# Substitutions in a minibinder against a Streptomyces SMI1/KNR4 family protein

The target is an SMI1/KNR4 family protein from Streptomyces.

Target sequence: MEVAESWAVIEHWISRNAVAEQLPSGASVVEMDELQEDMPVHIPQDLRSSLRRHNGTGETEIIPPAFTLWGTRRILSEYVSEPFQSERVYIPIGSMGPNVLAVDSRSDRLARYDPHYGFYAREEEVFSSSFGDILAAVATAISGSSSTLHVSPNEAWRATKGVGHAEGYLVWEDS

Starting binder sequence: MSFPERRRERDLRYSKQFFERFLRDNPGASEEEAQRYLRIIAESFGLLEYFDDIWNEIAPRFFGR

Co-folded model of the target and the binder:
């Protein structure tokens, strides 16, 4: 599934189930050019295509359990700061608390940064994939009858529409 | 409870889980190292005002106090 198709599926679900989530508009050509200008590494095409459609996800936690994706400005500011300044092959793309989600520019595969453990790749099937692949997995799960994403044999997250206090928001619930 | 308040409760729970995992994985860590890591966690979640609450709930079980 291409990035544009994945986003179309996600956008459709949000428009029907999570109307308070507001996805940013896409990054401009100028914003993308400015990002690439300060990076000595190639930005993978799937990440570039995604940023051109949505310049990050704002407060929308699009990747379970609670990762938001960053826009070009924050990607760049984190890239030129520690710890990424010392490990330039990693492109930071989003976060959940202290955990930063990144792309290893050498393989186009996802990696993680944790302030204690440093840079590492999760061996779990979903989080060891490319950015485009995890976005497609989210799209497939959110549109499926179970609404469930299996990130590993022992970890699954169900996309729900919020109720009560969370009405209008996407909520990932541990399954 | 509003959605921001419910998210704060979740983020507090995550902060405690991250901190407790650090202490379990690093039994030789000094109190100073643990305090530095908890500060990073709390700042990352925007919960620095809860630093003492998290510390007092979790740390005594690991530092014998």
């Amino acid at each position: 599934m291409e990035v544009a198709e994945s986003w179309a599926v996600i956008e459709h679900w949000i428009s029907r189930n999570a109307v308070a989530e507001q996805l940013p508009s896409g990054a401009s050509v100028v914003e993308m050019d400015e990002l690439q200008e300060d990076m000595p590494v190639h930005i993978p095409q799937d990440l570039r295509s995604s940023l051109r459609r949505h310049n990050g996800t704002g407060e929308t936690e699009i990747i379970p359990p609670a990762f938001t994706l960053w826009g070009t400005r924050r990607i760049l500011s984190e890239y030129v700061s520690e710890p990424f300044q010392s490990e330039r092959v990693y492109i930071p793309i989003g976060s959940m608390g202290p955990n930063v989600l990144a792309v290893d520019s050498r393989s186009d595969r996802l990696a993680r940064y944790d302030p204690h453990y440093g840079f590492y790749a999760r061996e779990e099937e979903v989080f060891s994939s490319s950015f485009g692949d995890i976005l497609a997995a989210v799209a497939t799960a959110i549109s499926g009858s179970s609404s469930t994403l299996h990130v590993s044999p022992n970890e699954a997250w169900r996309a729900t529409k919020g109720v009560g206090h969370a009405e209008g928001y996407l909520v990932w619930e541990d399954s | 409870m509003s959605f921001p308040e419910r998210r704060r409760e979740r983020d507090l729970r995550y902060s405690k889980q991250f901190f407790e995992r650090f202490l379990r994985d690093n039994p030789g860590a000094s109190e100073e190292e643990a305090q530095r890591y908890l500060r990073i966690i709390a700042e990352s979640f925007g919960l620095l005002e809860y630093f003492d609450d998290i510390w007092n709930e979790i740390a005594p079980r690991f530092f014998g106090r």

All structures and binding effects described here are computed, not measured.

## Round 1: F22Y

F22Y is expected to leave affinity about the same. Either ring, projecting from the binder's first helix, rests against target H116, and the added hydroxyl finds no new partner. Elsewhere, binder M1 and F3 lose their backbone hydrogen bonds to target H165. The starting design remains the parent sequence.

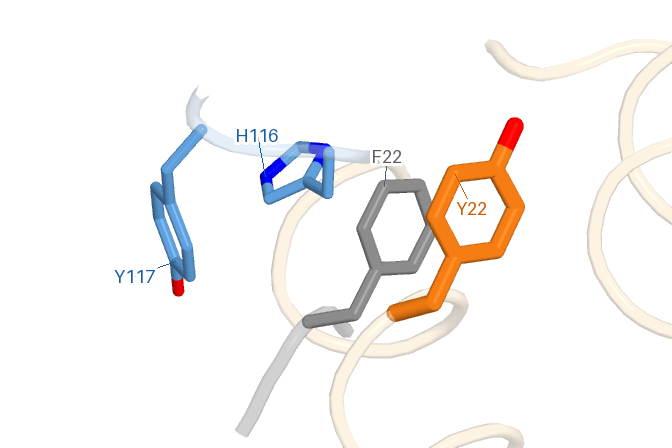
F22Y beside target H116 and Y117, with the old side chain in gray, the new one in orange and target residues in blue. Here and below, any dashes link polar atoms that lie close in one sampled model; the discussion ignores those that don't recur across predictions.

## Round 2: S44E

S44E comes out behind in the prediction. The small serine in the binder's second helix lies against target G97 and P98, whereas the glutamate variant cannot be placed reliably. A long, charged side chain probably fits poorly so close to the target backbone. The parent sequence keeps S44.

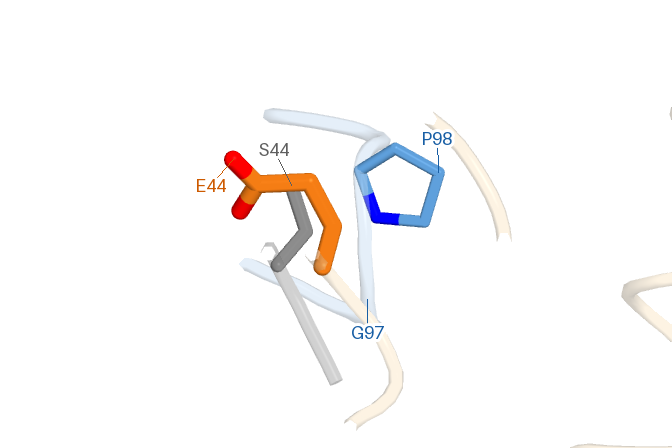
S44E with target G97 and P98.

## Round 3: R10D

R10D is predicted to destabilize the complex. Binder R10, in the first helix, forms a salt bridge with target E61, and with aspartate no dependable binding mode emerges. Reversing the charge presumably removes an attraction and may add repulsion, so arginine stays.

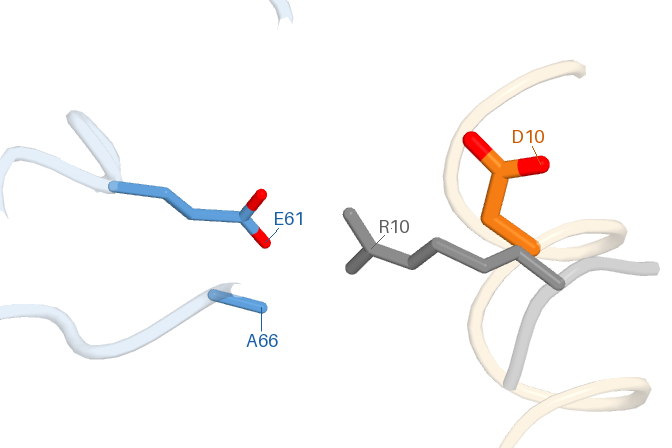
R10D near target E61 and A66.

## Round 4: R7K

R7K makes little difference to the prediction. Arginine at this first-helix position pairs with target E59 and E61. Lysine retains the salt bridge to E61, which may be enough, even though binder F3 also loses its backbone hydrogen bond to target H165. The parent sequence is unchanged.

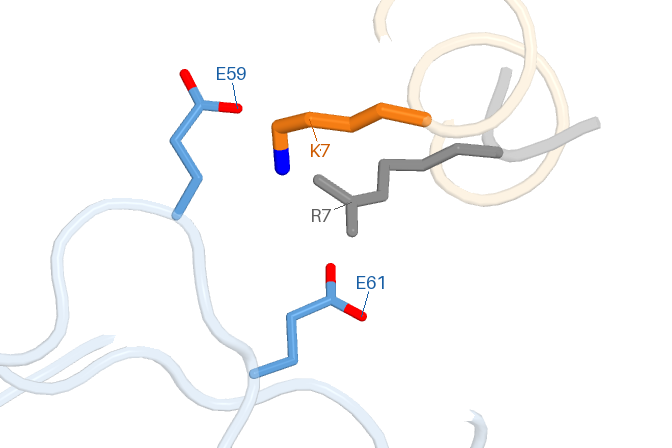
R7K with target E59 and E61.

## Round 5: F3Y

F3Y is expected to enhance affinity. Near the start of the first helix, phenylalanine contacts target H165, A166 and Y169 and makes a backbone hydrogen bond with H165. Tyrosine stays against A166 and Y169 but gives up the H165 interactions, so the contacts do not explain the gain. Y3 enters the parent sequence.

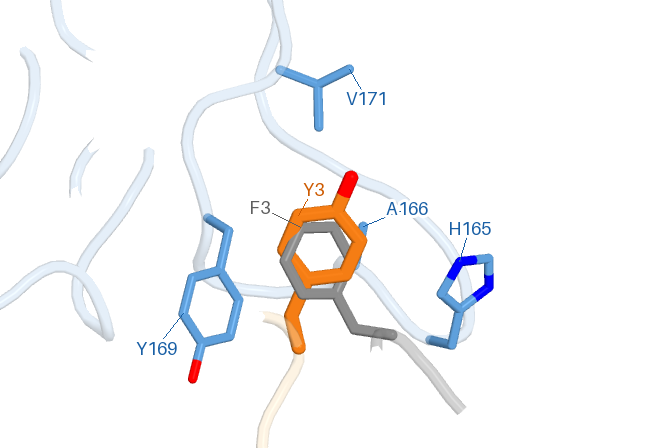
F3Y among target H165, A166, Y169 and V171.

## Round 6: F22R, D25V and S44Q

Together, F22R, D25V and S44Q come out far behind in the prediction. In the parent sequence, F22 leans on target H116, D25 hydrogen-bonds to target Y117, and S44 meets target G97 and P98. The variant, whose placement is uncertain, removes a ring and a hydrogen-bond acceptor while enlarging position 44. These effects cannot be separated, and all three substitutions are dropped.

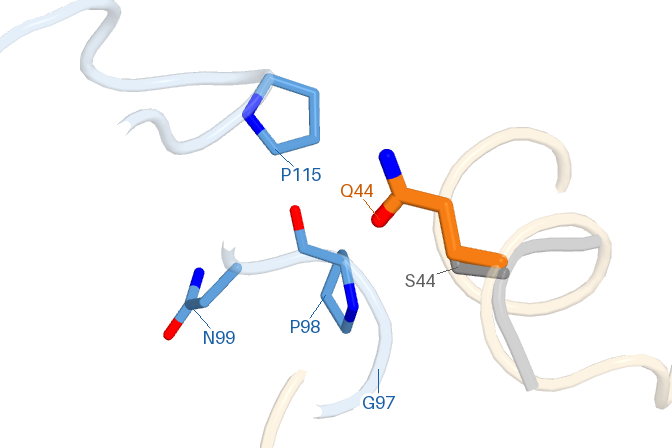
S44Q near target G97, P98, N99 and P115, with the variant overlaid on the parent's pose.

## Round 7: R7N

R7N is expected to hurt. Binder R7 hydrogen-bonds to the backbone of target E59 and forms a salt bridge with E61, while asparagine yields no well-defined complex. Since lysine is tolerated, the likely cause is lost positive charge, lost reach or both. R7 is retained.

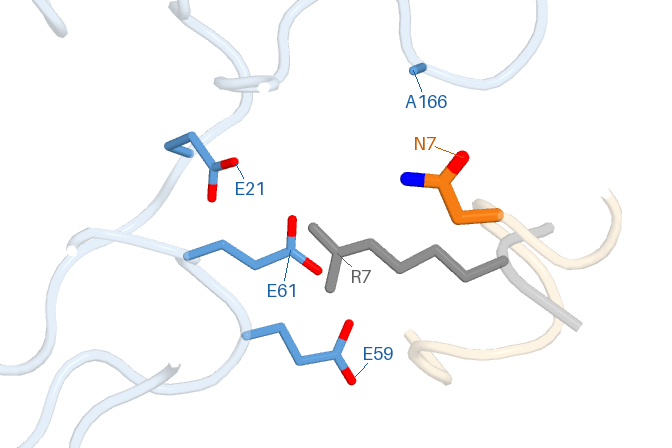
R7N with target E21, E59, E61 and A166.

## Round 8: Y37K

Y37K is predicted to destabilize the complex greatly. The tyrosine in the second helix lies against target P115 and H116, and with lysine the binder has no clear docking position. A flexible, charged chain is probably a poor replacement for a broad surface against proline and histidine rings. The substitution is discarded.

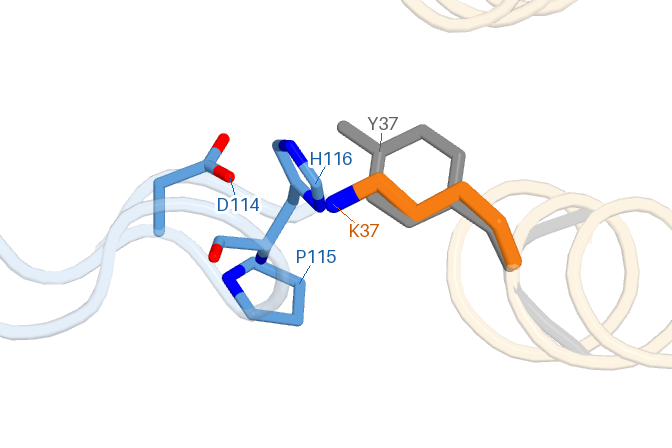
Y37K beside target D114, P115 and H116, with the variant superimposed on the parent's pose.

## Round 9: K16L

With K16L, predicted affinity is essentially unchanged. Neither lysine nor leucine at this first-helix position makes persistent contact with the target, which may be why removing the charge matters so little. The parent sequence keeps K16.

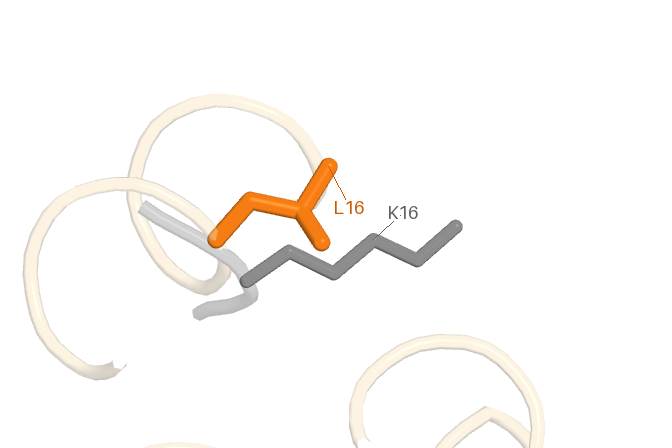
K16L, with no target residue close enough to be drawn.

## Round 10: R10N

R10N is expected to reduce affinity. Asparagine cannot reproduce the salt bridge from binder R10 to target E61, and the variant's binding mode is unresolved. A neutral residue falls behind just as an acidic one does, suggesting that losing the long, positive side chain is costly even without repulsion. R10 stays.

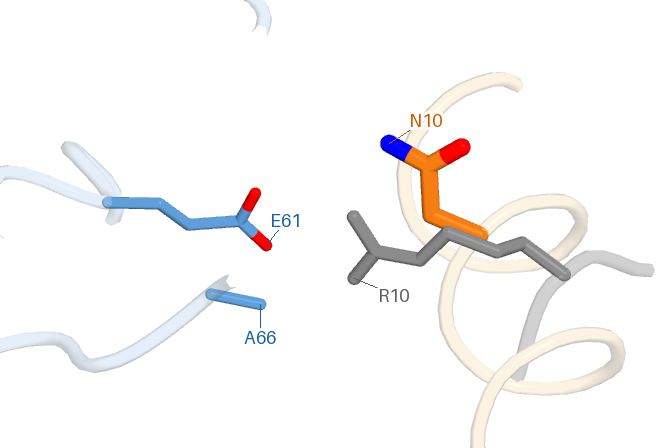
R10N near target E61 and A66.

## Round 11: Y14W

Y14W comes out ahead in the prediction. The tyrosine in the first helix only grazes target A66, whereas tryptophan settles against A66 and M96. Its larger ring plausibly covers this nonpolar patch more fully. Binder Y3 also gains contact with target V171, while binder F18 loses contact with target N99. W14 is carried forward.

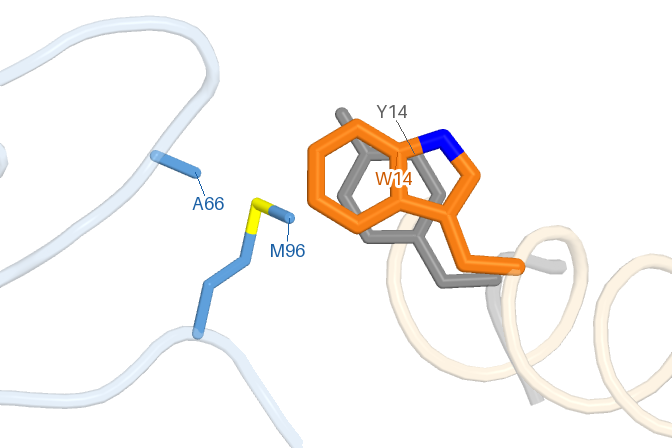
Y14W with target A66 and M96.

## Round 12: S44G

S44G is predicted to stabilize the complex. Serine sits against target G97 and P98, while glycine only brushes them, so added contact at this position cannot be the reason. Removing the side chain may relieve crowding against the target loop, consistent with the setback from glutamate. G44 joins the parent sequence.

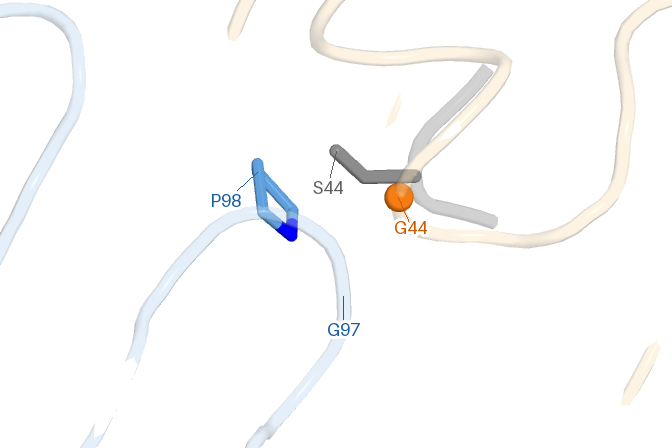
S44G beside target G97 and P98.

## Round 13: R7K

In the updated parent sequence, R7K is expected neither to help nor to hurt. Arginine here forms salt bridges with target E21 and E61 and a hydrogen bond to the E59 backbone. Lysine preserves only the packing and charge pairing with E61, again pointing to that glutamate as the main partner. R7 remains.

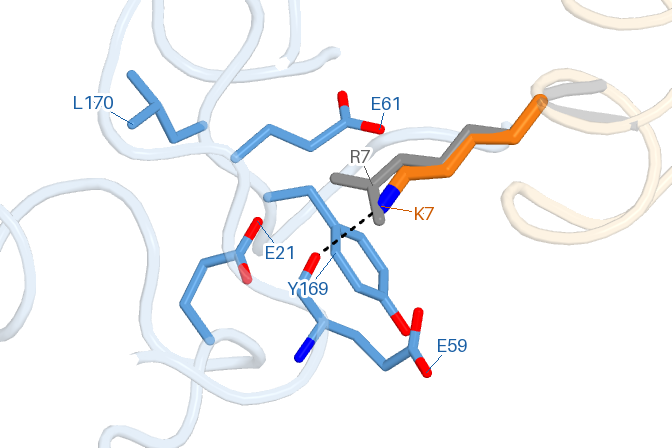
R7K with target E21, E59, E61, Y169 and L170.

## Round 14: R6W

R6W comes out about level in the prediction. Binder R6, in the first helix, touches and hydrogen-bonds to target H165. Tryptophan loses that bond but spreads across target H165, A166, Y169 and V171, and the wider packing may simply offset the polar loss. The substitution is not adopted in this round.

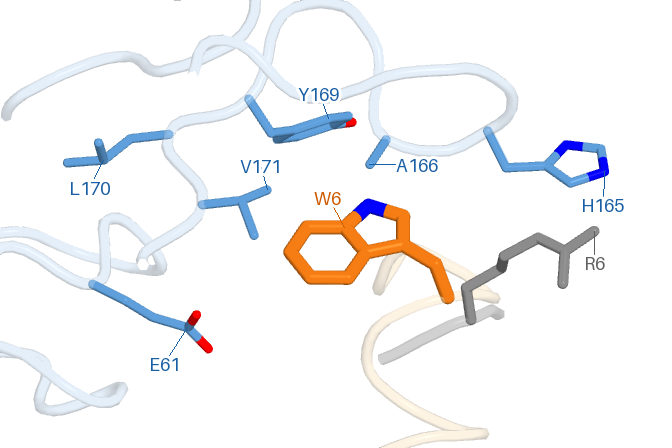
R6W among target E61, H165, A166, Y169, L170 and V171.

## Round 15: I40V, G44Y and F45L

The combination of I40V, G44Y and F45L is expected to reduce affinity sharply. In the parent's second helix, I40 contacts target P115, and F45 covers target G97 and P98, which G44 skims. No trustworthy arrangement is found for the variant. Tyrosine may crowd the loop, and the smaller valine and leucine may loosen the packing, but no single cause is isolated. None is kept.

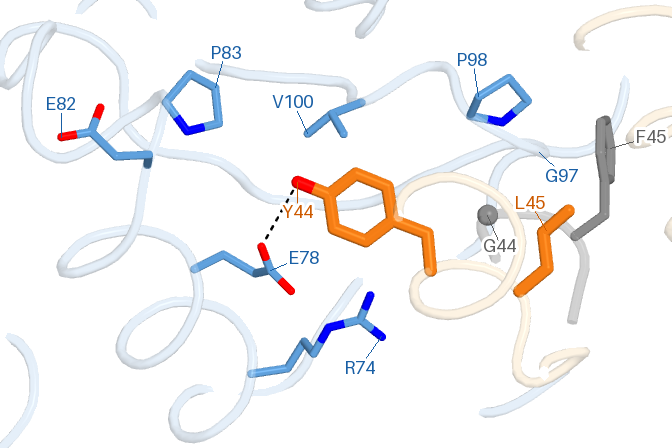
G44Y and F45L with target R74, E78, E82, P83, G97, P98 and V100.

## Round 16: W55F

The predicted stability of the complex hardly changes with W55F. Position 55 lies in the binder's third helix, where neither aromatic residue engages the target consistently. The parent sequence retains W55.

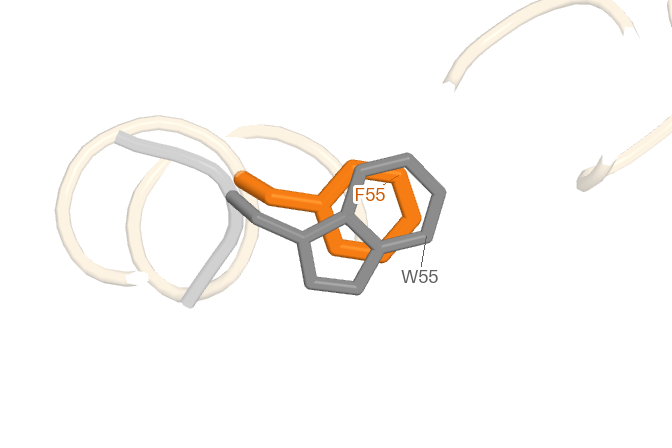
W55F, with no target residue near enough to be shown.

## Round 17: R6W, F22Y and Y37M

R6W, F22Y and Y37M together are expected to help. Binder W6 trades arginine's hydrogen bond to target H165 for packing across H165, A166 and V171. Binder Y22 maintains contact with target H116, and M37 takes over tyrosine's contacts with target P115 and H116. Methionine, unlike lysine, is nonpolar, which may let it serve here.

R6W and F22Y are each neutral alone, the latter in an earlier parent sequence, and Y37M has no separate test. The gain therefore belongs to the set, and all three are carried forward.

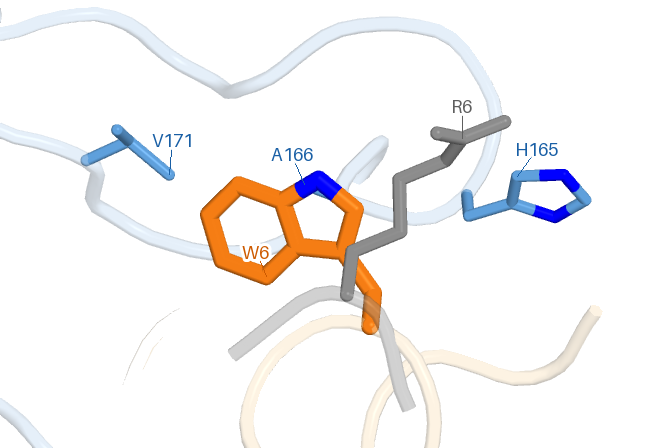
R6W beside target H165, A166 and V171.

## Round 18: R7K

R7K once more leaves expected affinity about where it is. Lysine loses the salt bridge to target E59 but keeps the hydrogen bond to its backbone, along with the packing and salt bridge to target E61. Either long, positive side chain appears adequate, and R7 stays.

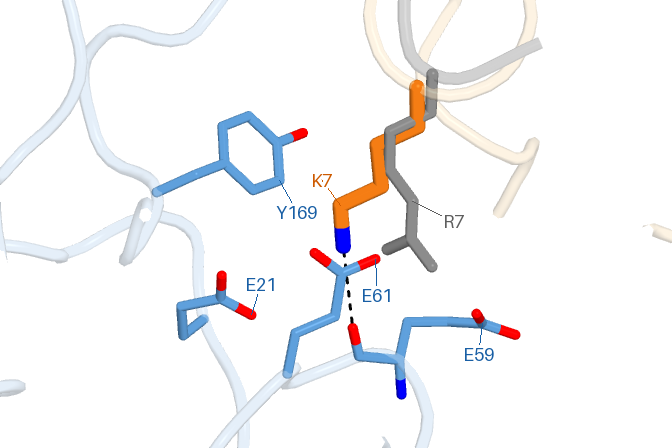
R7K near target E21, E59, E61 and Y169.

## The resulting design

The best design is the parent sequence from round 17. It carries F3Y, R6W, Y14W, F22Y, Y37M and S44G, and comes out far ahead of the start in the prediction, with a confidently modelled interface.

Final binder sequence: MSYPEWRRERDLRWSKQFFERYLRDNPGASEEEAQRMLRIIAEGFGLLEYFDDIWNEIAPRFFGR

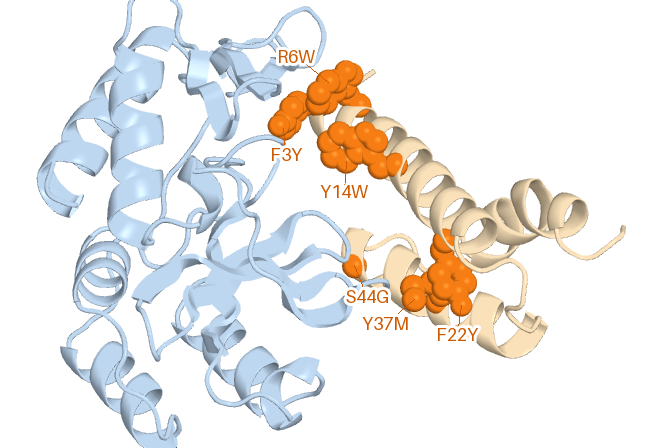
The whole final complex, with the target in pale blue, the binder in pale orange and side chains that differ from the start as orange spheres.

## What this target wants from a binder

The predictions favor long, positive side chains facing target E61: arginine or lysine at binder position 7, and arginine at 10. Asparagine at either position and aspartate at 10 are disfavored.

Along the first helix, they favor tyrosine at 3 against target A166 and Y169, and tryptophan at 14 over target A66 and M96. Binder W6, against target H165, A166 and V171, and binder Y22, against target H116, come out ahead only as part of a set with M37.

The modelled interface also includes binder M1 on target H165, binder F18 on target P98, and polar links from binder R21, D25 and N26 to target D114, Y117 and H116, respectively. Their individual importance is untested.

In the second helix, the predictions favor largely nonpolar packing: tyrosine or methionine at 37 against target P115 and H116, accompanied by I40 on target P115 and F45 on target G97 and P98. Position 44 fares best as glycine. The changes to avoid here are lysine at 37 and, by inference, side chains larger than serine at 44.